Interviewer: The target is a transcriptional regulator from Planctomycetia: MALTREFIETIKDRADKSPAFRIGLLQEAATAFVTGEPELGRILLRDFVKCTIGFEKLANELGAKSPSVKRMLSAKGNPSSNNLAAIIDILQKQEGVTLDVVTQGKPKPKRSLEKV

The starting binder is an antibody Fv, numbered sequentially along each chain: VH: QVQLVQSGAEVQKPGASVKVSCKASGYPRNLYETNWVRQATGQGLEWMGWMIQFVDDSGYAQKFQGRVTLTRNTSISTAYMELTSLRSEDTAVYYCATHPLFPSLVKEPGEYWGQGTLVTVSS VL: DIQLTQSPSSLSASVGDSVTITCRASQGISSYLAWYQQRPGKVPEVLIYAASSLQSGVPSRFSGSGSGTDFTLTISSLQPEDVATYYCQKYGGDPNTFGQGTRLEIK

This is the structural model for those sequences.
């Protein structure tokens, strides 16, 4: 509550100054999806968009309406896999990076190999 | 929901180093910022630096540049503050203070403080 | 380097009084100023953020005002539990400087 209403403006300033912060946040959002936490993943993508390109520009690149994209990335959203993939592709291209999935926890990564 | 627990009190000699830990619970995926603040007995609050916990990004107060190092271990959600070349005027209580990077990440967003760690530097 | 100077350094007042503490920044900080209360033996707690916004759960007798370089904390109808040291802080990163503090006593 303290400082919370001002959080987004402070976070925008940090994102503007730090590619590492933006790229790290995008990585954590993608990781949330592949580790079975899609609600967190959508929330993180939503927050990433808020402090970077904004929903108008993202929606234009998707060929969608801004409210629809906001709803897709809400905690209760249910974007199709095609829409989610397109959103992530646009965001990584904006950052000039390619996200790559690596495995962790050797020698037996049971859940990441079988279910995702 | 958010809780911070710091390491215990320390006694050190001049010239030594100290490393204080701050374990946080209640933040997803280390998506929080930690600030370090110290307070000598009978003195005011002195900001030392900040660190983002999920990426390697930090900033330091000019007074402490070169003597303080902030690190983290993300697997156990723990922040560390190391202060080197200790002097008697470094005797203080050291606090960690945290807030989520986005208010949506926790039920009760806000600033949380650890209990403080007394570091005593005596010859 | 931004410096915050509080006035007065200490004050003594009676229950029911209204007291004012000021904080001056060496350069403009917009409204990125918080006020903290630290009761004896306790950790600091935020009272006011964004210069004038009351933190949830803080009594309405605390109020803040100002922008730019000059800021004020007012405590109306002083209570015995208001014995504390009060700090202003510039926040928003680089640096997150504290003022030197104002010690309030009840006489």
């Amino acid at each position: 509550m303290a400082l919370t209403r001002e959080f987004i403006e402070t976070i925008k300033d940090r994102a503007d100054k730090s590619p590492a912060f933006r790229i790290g946040l995008l990585q954590e959002a993608a990781t949330a999806f592949v580790t079975g936490e899609p609600e967190l993943g959508r929330i993180l993508l939503r927050d990433f968009v808020k402090c970077t390109i904004g929903f108008e520009k993202l929606a234009n690149e998707l060929g969608a309406k801004s409210p629809s994209v906001k709803r897709m990335l809400s905690a209760k959203g249910n974007p199709s896999s095609n829409n989610l993939a397109a959103i992530i592709d646009i965001l990584q291209k904006q950052e000039g990076v390619t996200l790559d999935v690596v495995t962790q926890g050797k020698p037996k990564p049971k859940r990441s190999l079988e279910k995702v | 929901q958010v809780q911070l627990v710091q390491s215990g009190a320390e006694v050190q000699k001049p010239g030594a180093s100290v490393k204080v830990s701050c374990k946080a619970s209640g933040y997803p995926r280390n998506l929080y910022e930690t600030n370090w603040v110290r307070q000598a007995t009978g003195q005011g609050l002195e900001w030392m630096g900040w660190m983002i916990q999920f990426v390697d990004d930090s900033g330091y107060a000019q007074k402490f540049q070169g003597r303080v190092t902030l690190t983290r271990n993300t697997s156990i959600s723990t922040a560390y503050m190391e202060l080197t070349s200790l002097r008697s005027e470094d005797t203080a209580v050291y606090y960690c203070a945290t807030h989520p990077l986005f208010p949506s990440l926790v039920k009760e967003p806000g600033e949380y403080w650890g209990q403080g760690t007394l570091v005593t530097v005596s010859s | 380097d931004i410096q915050l100077t509080q006035s007065p350094s200490s004050l003594s007042a009676s229950v029911g009084d209204s007291v004012t503490i000021t904080c001056r920044a060496s350069q403009g900080i917009s409204s990125y100023l918080a006020w903290y209360q630290q009761r004896p033996g306790k950790v600091p707690e935020v009272l006011i953020y964004a210069a004038s916004s009351l933190q949830s759960g803080v009594p309405s007798r605390f109020s803040g005002s100002g922008s730019g370089t000059d800021f004020t904390l007012t405590i109306s109808s002083l209570q015995p539990e208001d014995v504390a040291t009060y700090y202003c802080q510039k926040y928003g990163g680089d640096p997150n400087t504290f003022g030197q503090g104002t010690r309030l006593e009840i006489k």

Where do they meet?

Designer: At a mostly helical site, where the target's hydrophobic F7, F21, L25 and L44 lie among charged residues such as R14, E28 and D47. Nothing here is made or tested; structures and binding effects alike are predictions.

Interviewer: The first candidate has I to L at VH position 52 and Y to F at VL position 32. VH I52 touches target R14; VL Y32 grazes target E6 and E9. Does the pair strengthen predicted binding?

Designer: No, it stays roughly level, so we keep the starting design. VH L52 adds target F21, and VL F32 only brushes target T10.

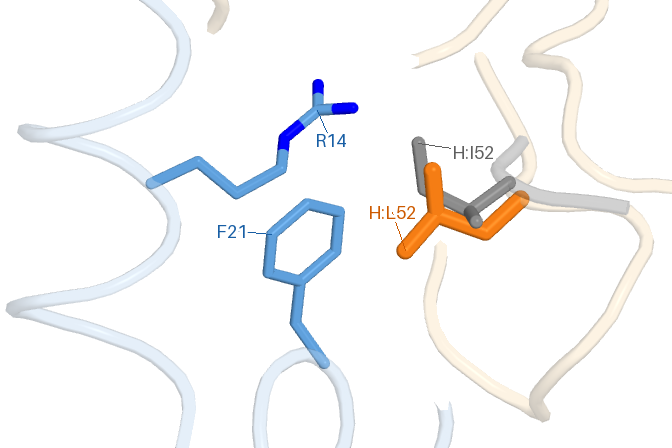
VH I to L at position 52 beside target R14 and F21, with the old side chain gray, the new orange and target residues blue. In every panel, a dashed line is a polar contact in that particular model; only those that persist from model to model count as bonds in the text.

Interviewer: Take Q to V at VL position 55, in CDR-L2, which touches target M1. Which is predicted to bind more tightly, candidate or working design?

Designer: Neither; they look equivalent, and glutamine stays. Valine loses the contact, suggesting it contributes little.

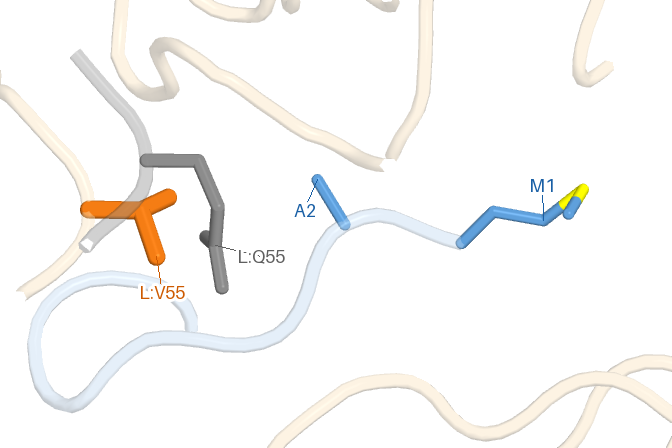
VL Q to V at position 55, with target M1 and A2.

Interviewer: VH R29, in CDR-H1, forms salt bridges with target E28 and E37; VH P109 grazes target M1. Would R to K at position 29 with P to K at 109 alter predicted binding?

Designer: Yes, it weakens. VH K29 bridges only to target E37, and VH K109 skims target L3 and F7. Lysine may be unable to span both acids, though either replacement could be responsible.

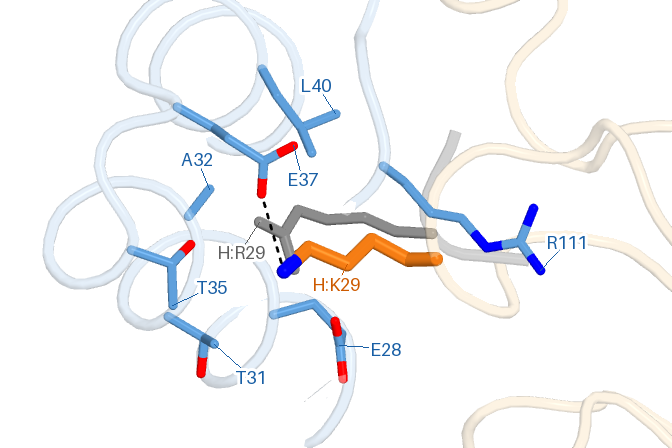
VH R to K at position 29, with target residues including E28, E37 and L40.

Interviewer: Does R to M at that same VH position 29, plus A to L at VL position 50, which touches target E6, strengthen the modelled hold?

Designer: No, it gets far weaker, and no reliable bound arrangement emerges. Lost charge or crowding by leucine might explain it, but there are no contacts to check.

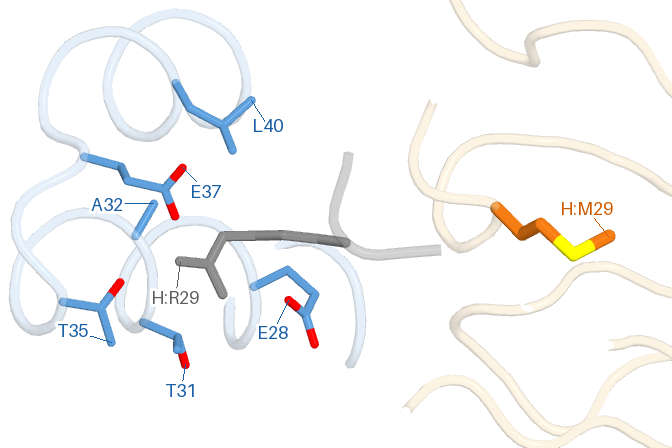
VH R to M at position 29, overlaid on the earlier pose near target E28, E37 and L40.

Interviewer: Consider D to E at VH position 57 and Y to F at VL position 91. The originals just reach target S18 and E6, respectively. Which design has the tighter predicted binding?

Designer: The candidate, which becomes the working design. VH E57 hydrogen-bonds to target S18, plausibly through its longer reach, while VL F91 and Y32 settle against target T10. The credit cannot be divided.

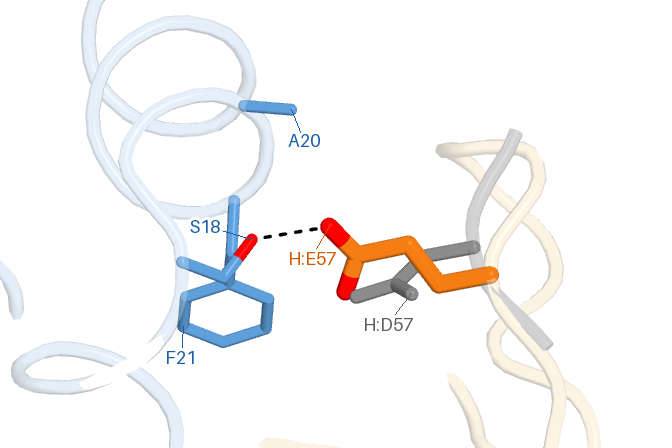
VH D to E at position 57, with target S18, A20 and F21.

Interviewer: Would R to F at the salt-bridging VH position 29, with L to P at VH position 105, which brushes target L40 and L44, change predicted binding?

Designer: Yes, it is far weaker, with no trustworthy placement on the target. Phenylalanine cannot form salt bridges, and proline may distort CDR-H3, but both explanations are conjecture.

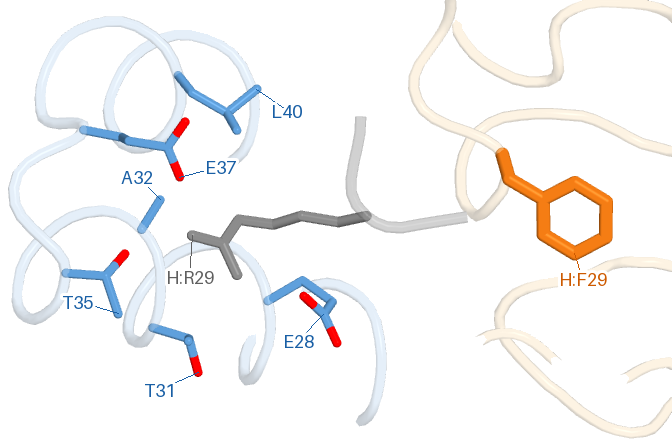
VH R to F at position 29, overlaid on the earlier pose near target E28, E37 and L40.

Interviewer: Now L to Y at that lightly engaged VH position 105, and Y to D at VL position 49, a framework residue hydrogen-bonded to the backbone of target A2 and L3. Does predicted binding strengthen?

Designer: No, it falls sharply. VH Y105 meets target I43 and L44, VL D49 meets target M1 and T4, and VH P103 loses target F7. Disturbing the target's N-terminal stretch may outweigh the new contacts.

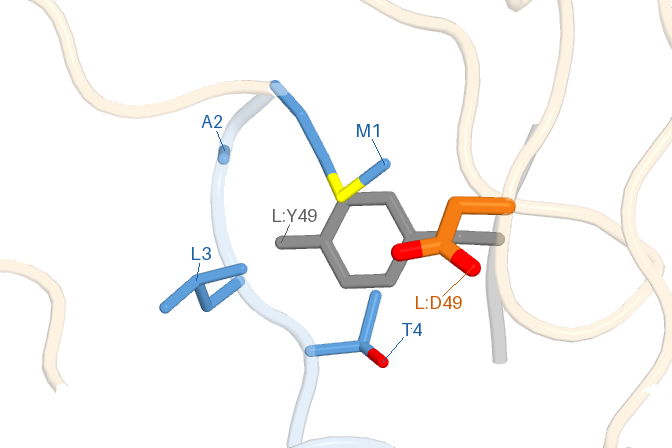
VL Y to D at position 49, with target M1, A2, L3 and T4.

Interviewer: VH S104, in CDR-H3, hydrogen-bonds to target D47. Compare S to D at position 104 with the working design: which is expected to bind more tightly?

Designer: The candidate, and it carries forward. Aspartate touches target I43 and forms a salt bridge with R46, which apparently outweighs repulsion from target D47.

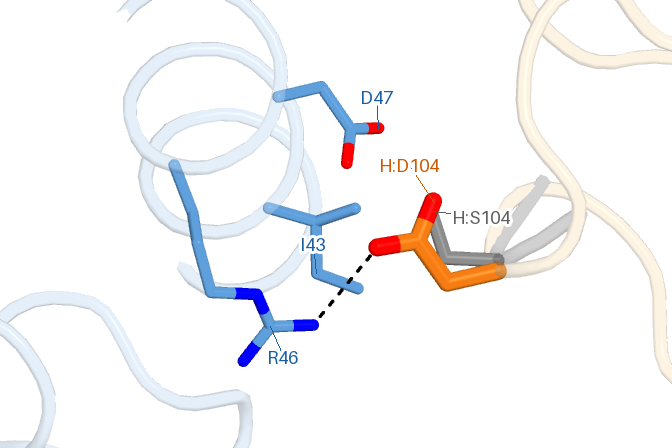
VH S to D at position 104, with target I43, R46 and D47.

Interviewer: VH H99 has no stable target contact. Would H to Q at position 99 make predicted binding any different?

Designer: Essentially no, so histidine remains. Glutamine only skims target F7, probably too lightly to matter.

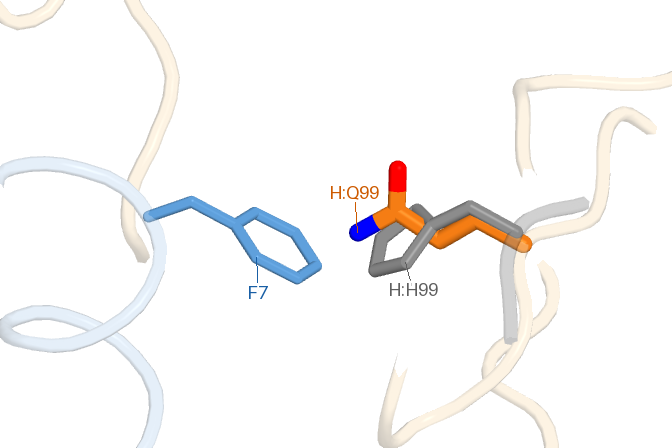
VH H to Q at position 99, with target F7.

Interviewer: Take D to Y at VH position 104, the partner of target R46, and S to R at VL position 53, which lacks a lasting contact. Is the computed hold stronger?

Designer: No, weaker. VH Y104 hydrogen-bonds to target D47 and VL R53 pairs with target E6, but these may not repay the lost bridge to target R46.

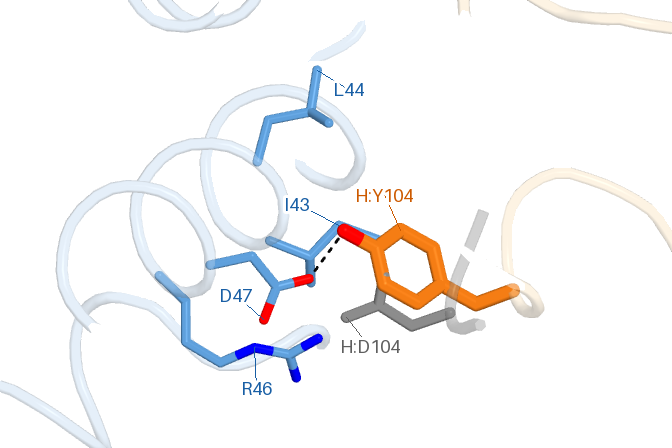
VH D to Y at position 104, with target I43, L44, R46 and D47.

Interviewer: Next are R to L at VH position 29 and E to I at VH position 57, the partners of the target's two acids and S18. Which design is predicted to hold tighter?

Designer: The working design, by far. The candidate shifts, with VH L29 disengaged and VH I57 against target F21. Removing polar anchors probably lets it slip.

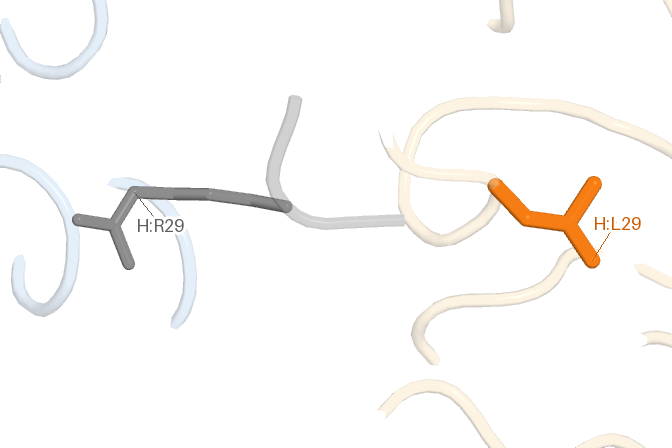
VH R to L at position 29, with the earlier binder overlaid on the candidate's pose.

Interviewer: VH L31 touches target L44, and VH F102 nestles among target I11, L25, D47 and C51. Would L to W at position 31 with F to Y at 102 affect predicted binding?

Designer: Yes, it weakens greatly. VH W31 and Y102 hydrogen-bond to target E28 and D47, respectively, but the binder shifts, and VH P28 and R29 lose target L40. The added bulk or polarity may fit poorly.

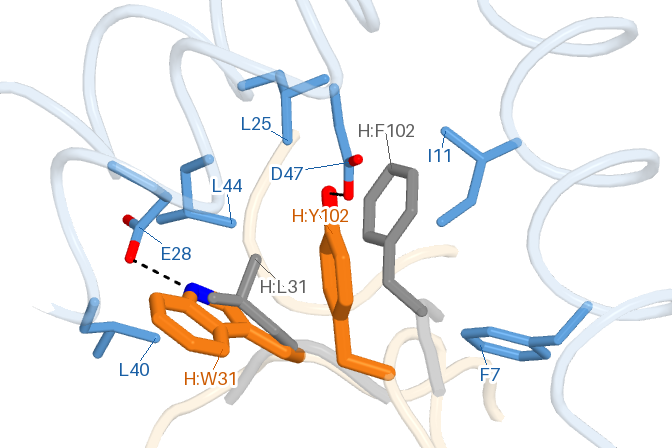
VH L to W at position 31 and F to Y at 102, with target residues including I11, L25, E28, L44 and D47.

Interviewer: I to L at VH position 52, against target R14, returns with N to K at VL position 96, which has no regular target contact. Does this strengthen predicted binding?

Designer: Yes, and both join the working design. VH L52 again adds target F21, and VH L31 gains target E28. VL K96 sits near the similarly charged target R14, so the contacts do not fully explain the gain. Leucine's earlier pairing was neutral, and neither replacement is isolated.

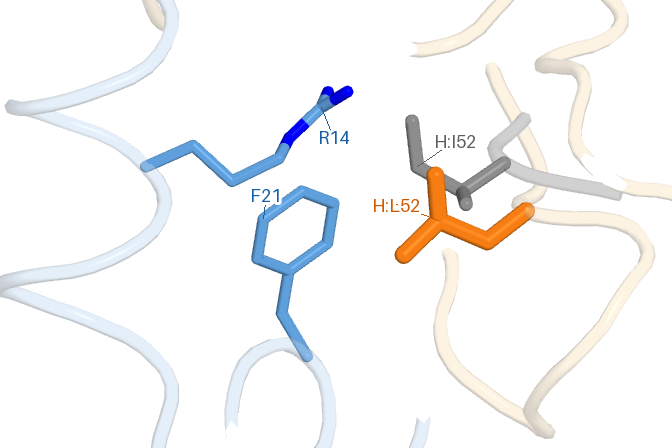
VH I to L at position 52, with target R14 and F21.

Interviewer: Consider G to F at VH position 110, which grazes target M1, and Y to F at VL position 32, now against target E6 and T10. Which design binds more tightly in the predictions?

Designer: The working design does. VH F110 reaches target F7, but VL positions 32 and 91 both lose target T10, which may be the greater cost.

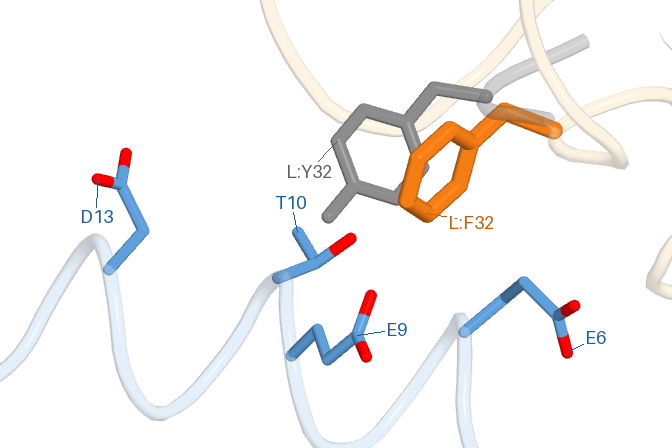
VL Y to F at position 32, with target E6, E9, T10 and D13.

Interviewer: Which design comes out best overall?

Designer: The one carrying VH L52, E57 and D104 with VL F91 and K96, predicted to bind far better than the start: VH: QVQLVQSGAEVQKPGASVKVSCKASGYPRNLYETNWVRQATGQGLEWMGWMLQFVDESGYAQKFQGRVTLTRNTSISTAYMELTSLRSEDTAVYYCATHPLFPDLVKEPGEYWGQGTLVTVSS VL: DIQLTQSPSSLSASVGDSVTITCRASQGISSYLAWYQQRPGKVPEVLIYAASSLQSGVPSRFSGSGSGTDFTLTISSLQPEDVATYYCQKFGGDPKTFGQGTRLEIK

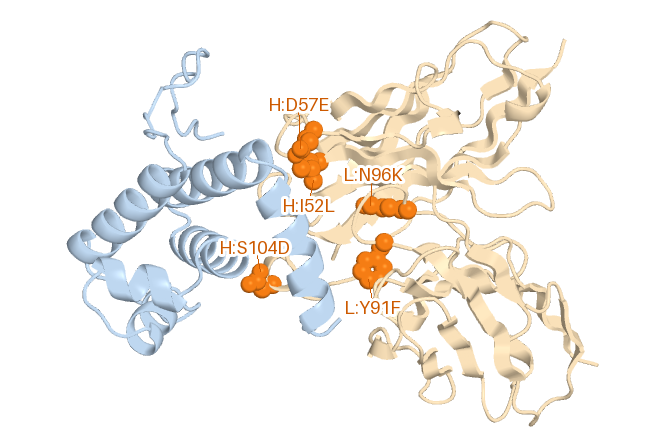
The final complex, with the target pale blue, the binder pale orange and the replaced side chains as orange spheres.

Interviewer: What does this target want from a binder?

Designer: The predictions favor a hydrophobic center with polar anchors around it. VH L52, F54, L101 and F102 gather around target F21, while aromatic VL Y32 and F91 cover target T10. Arginine at VH position 29 spans target E28 and E37, and acids at VH positions 33, 57 and 104 meet target R14, S18 and R46. Only VH D104 shows its benefit as a lone replacement.

They disfavor replacing VH R29, enlarging VH L31 and F102 together, or putting an acid in place of VL Y49, although each warning comes from paired replacements. Above all, they caution against adding contacts at the expense of established ones.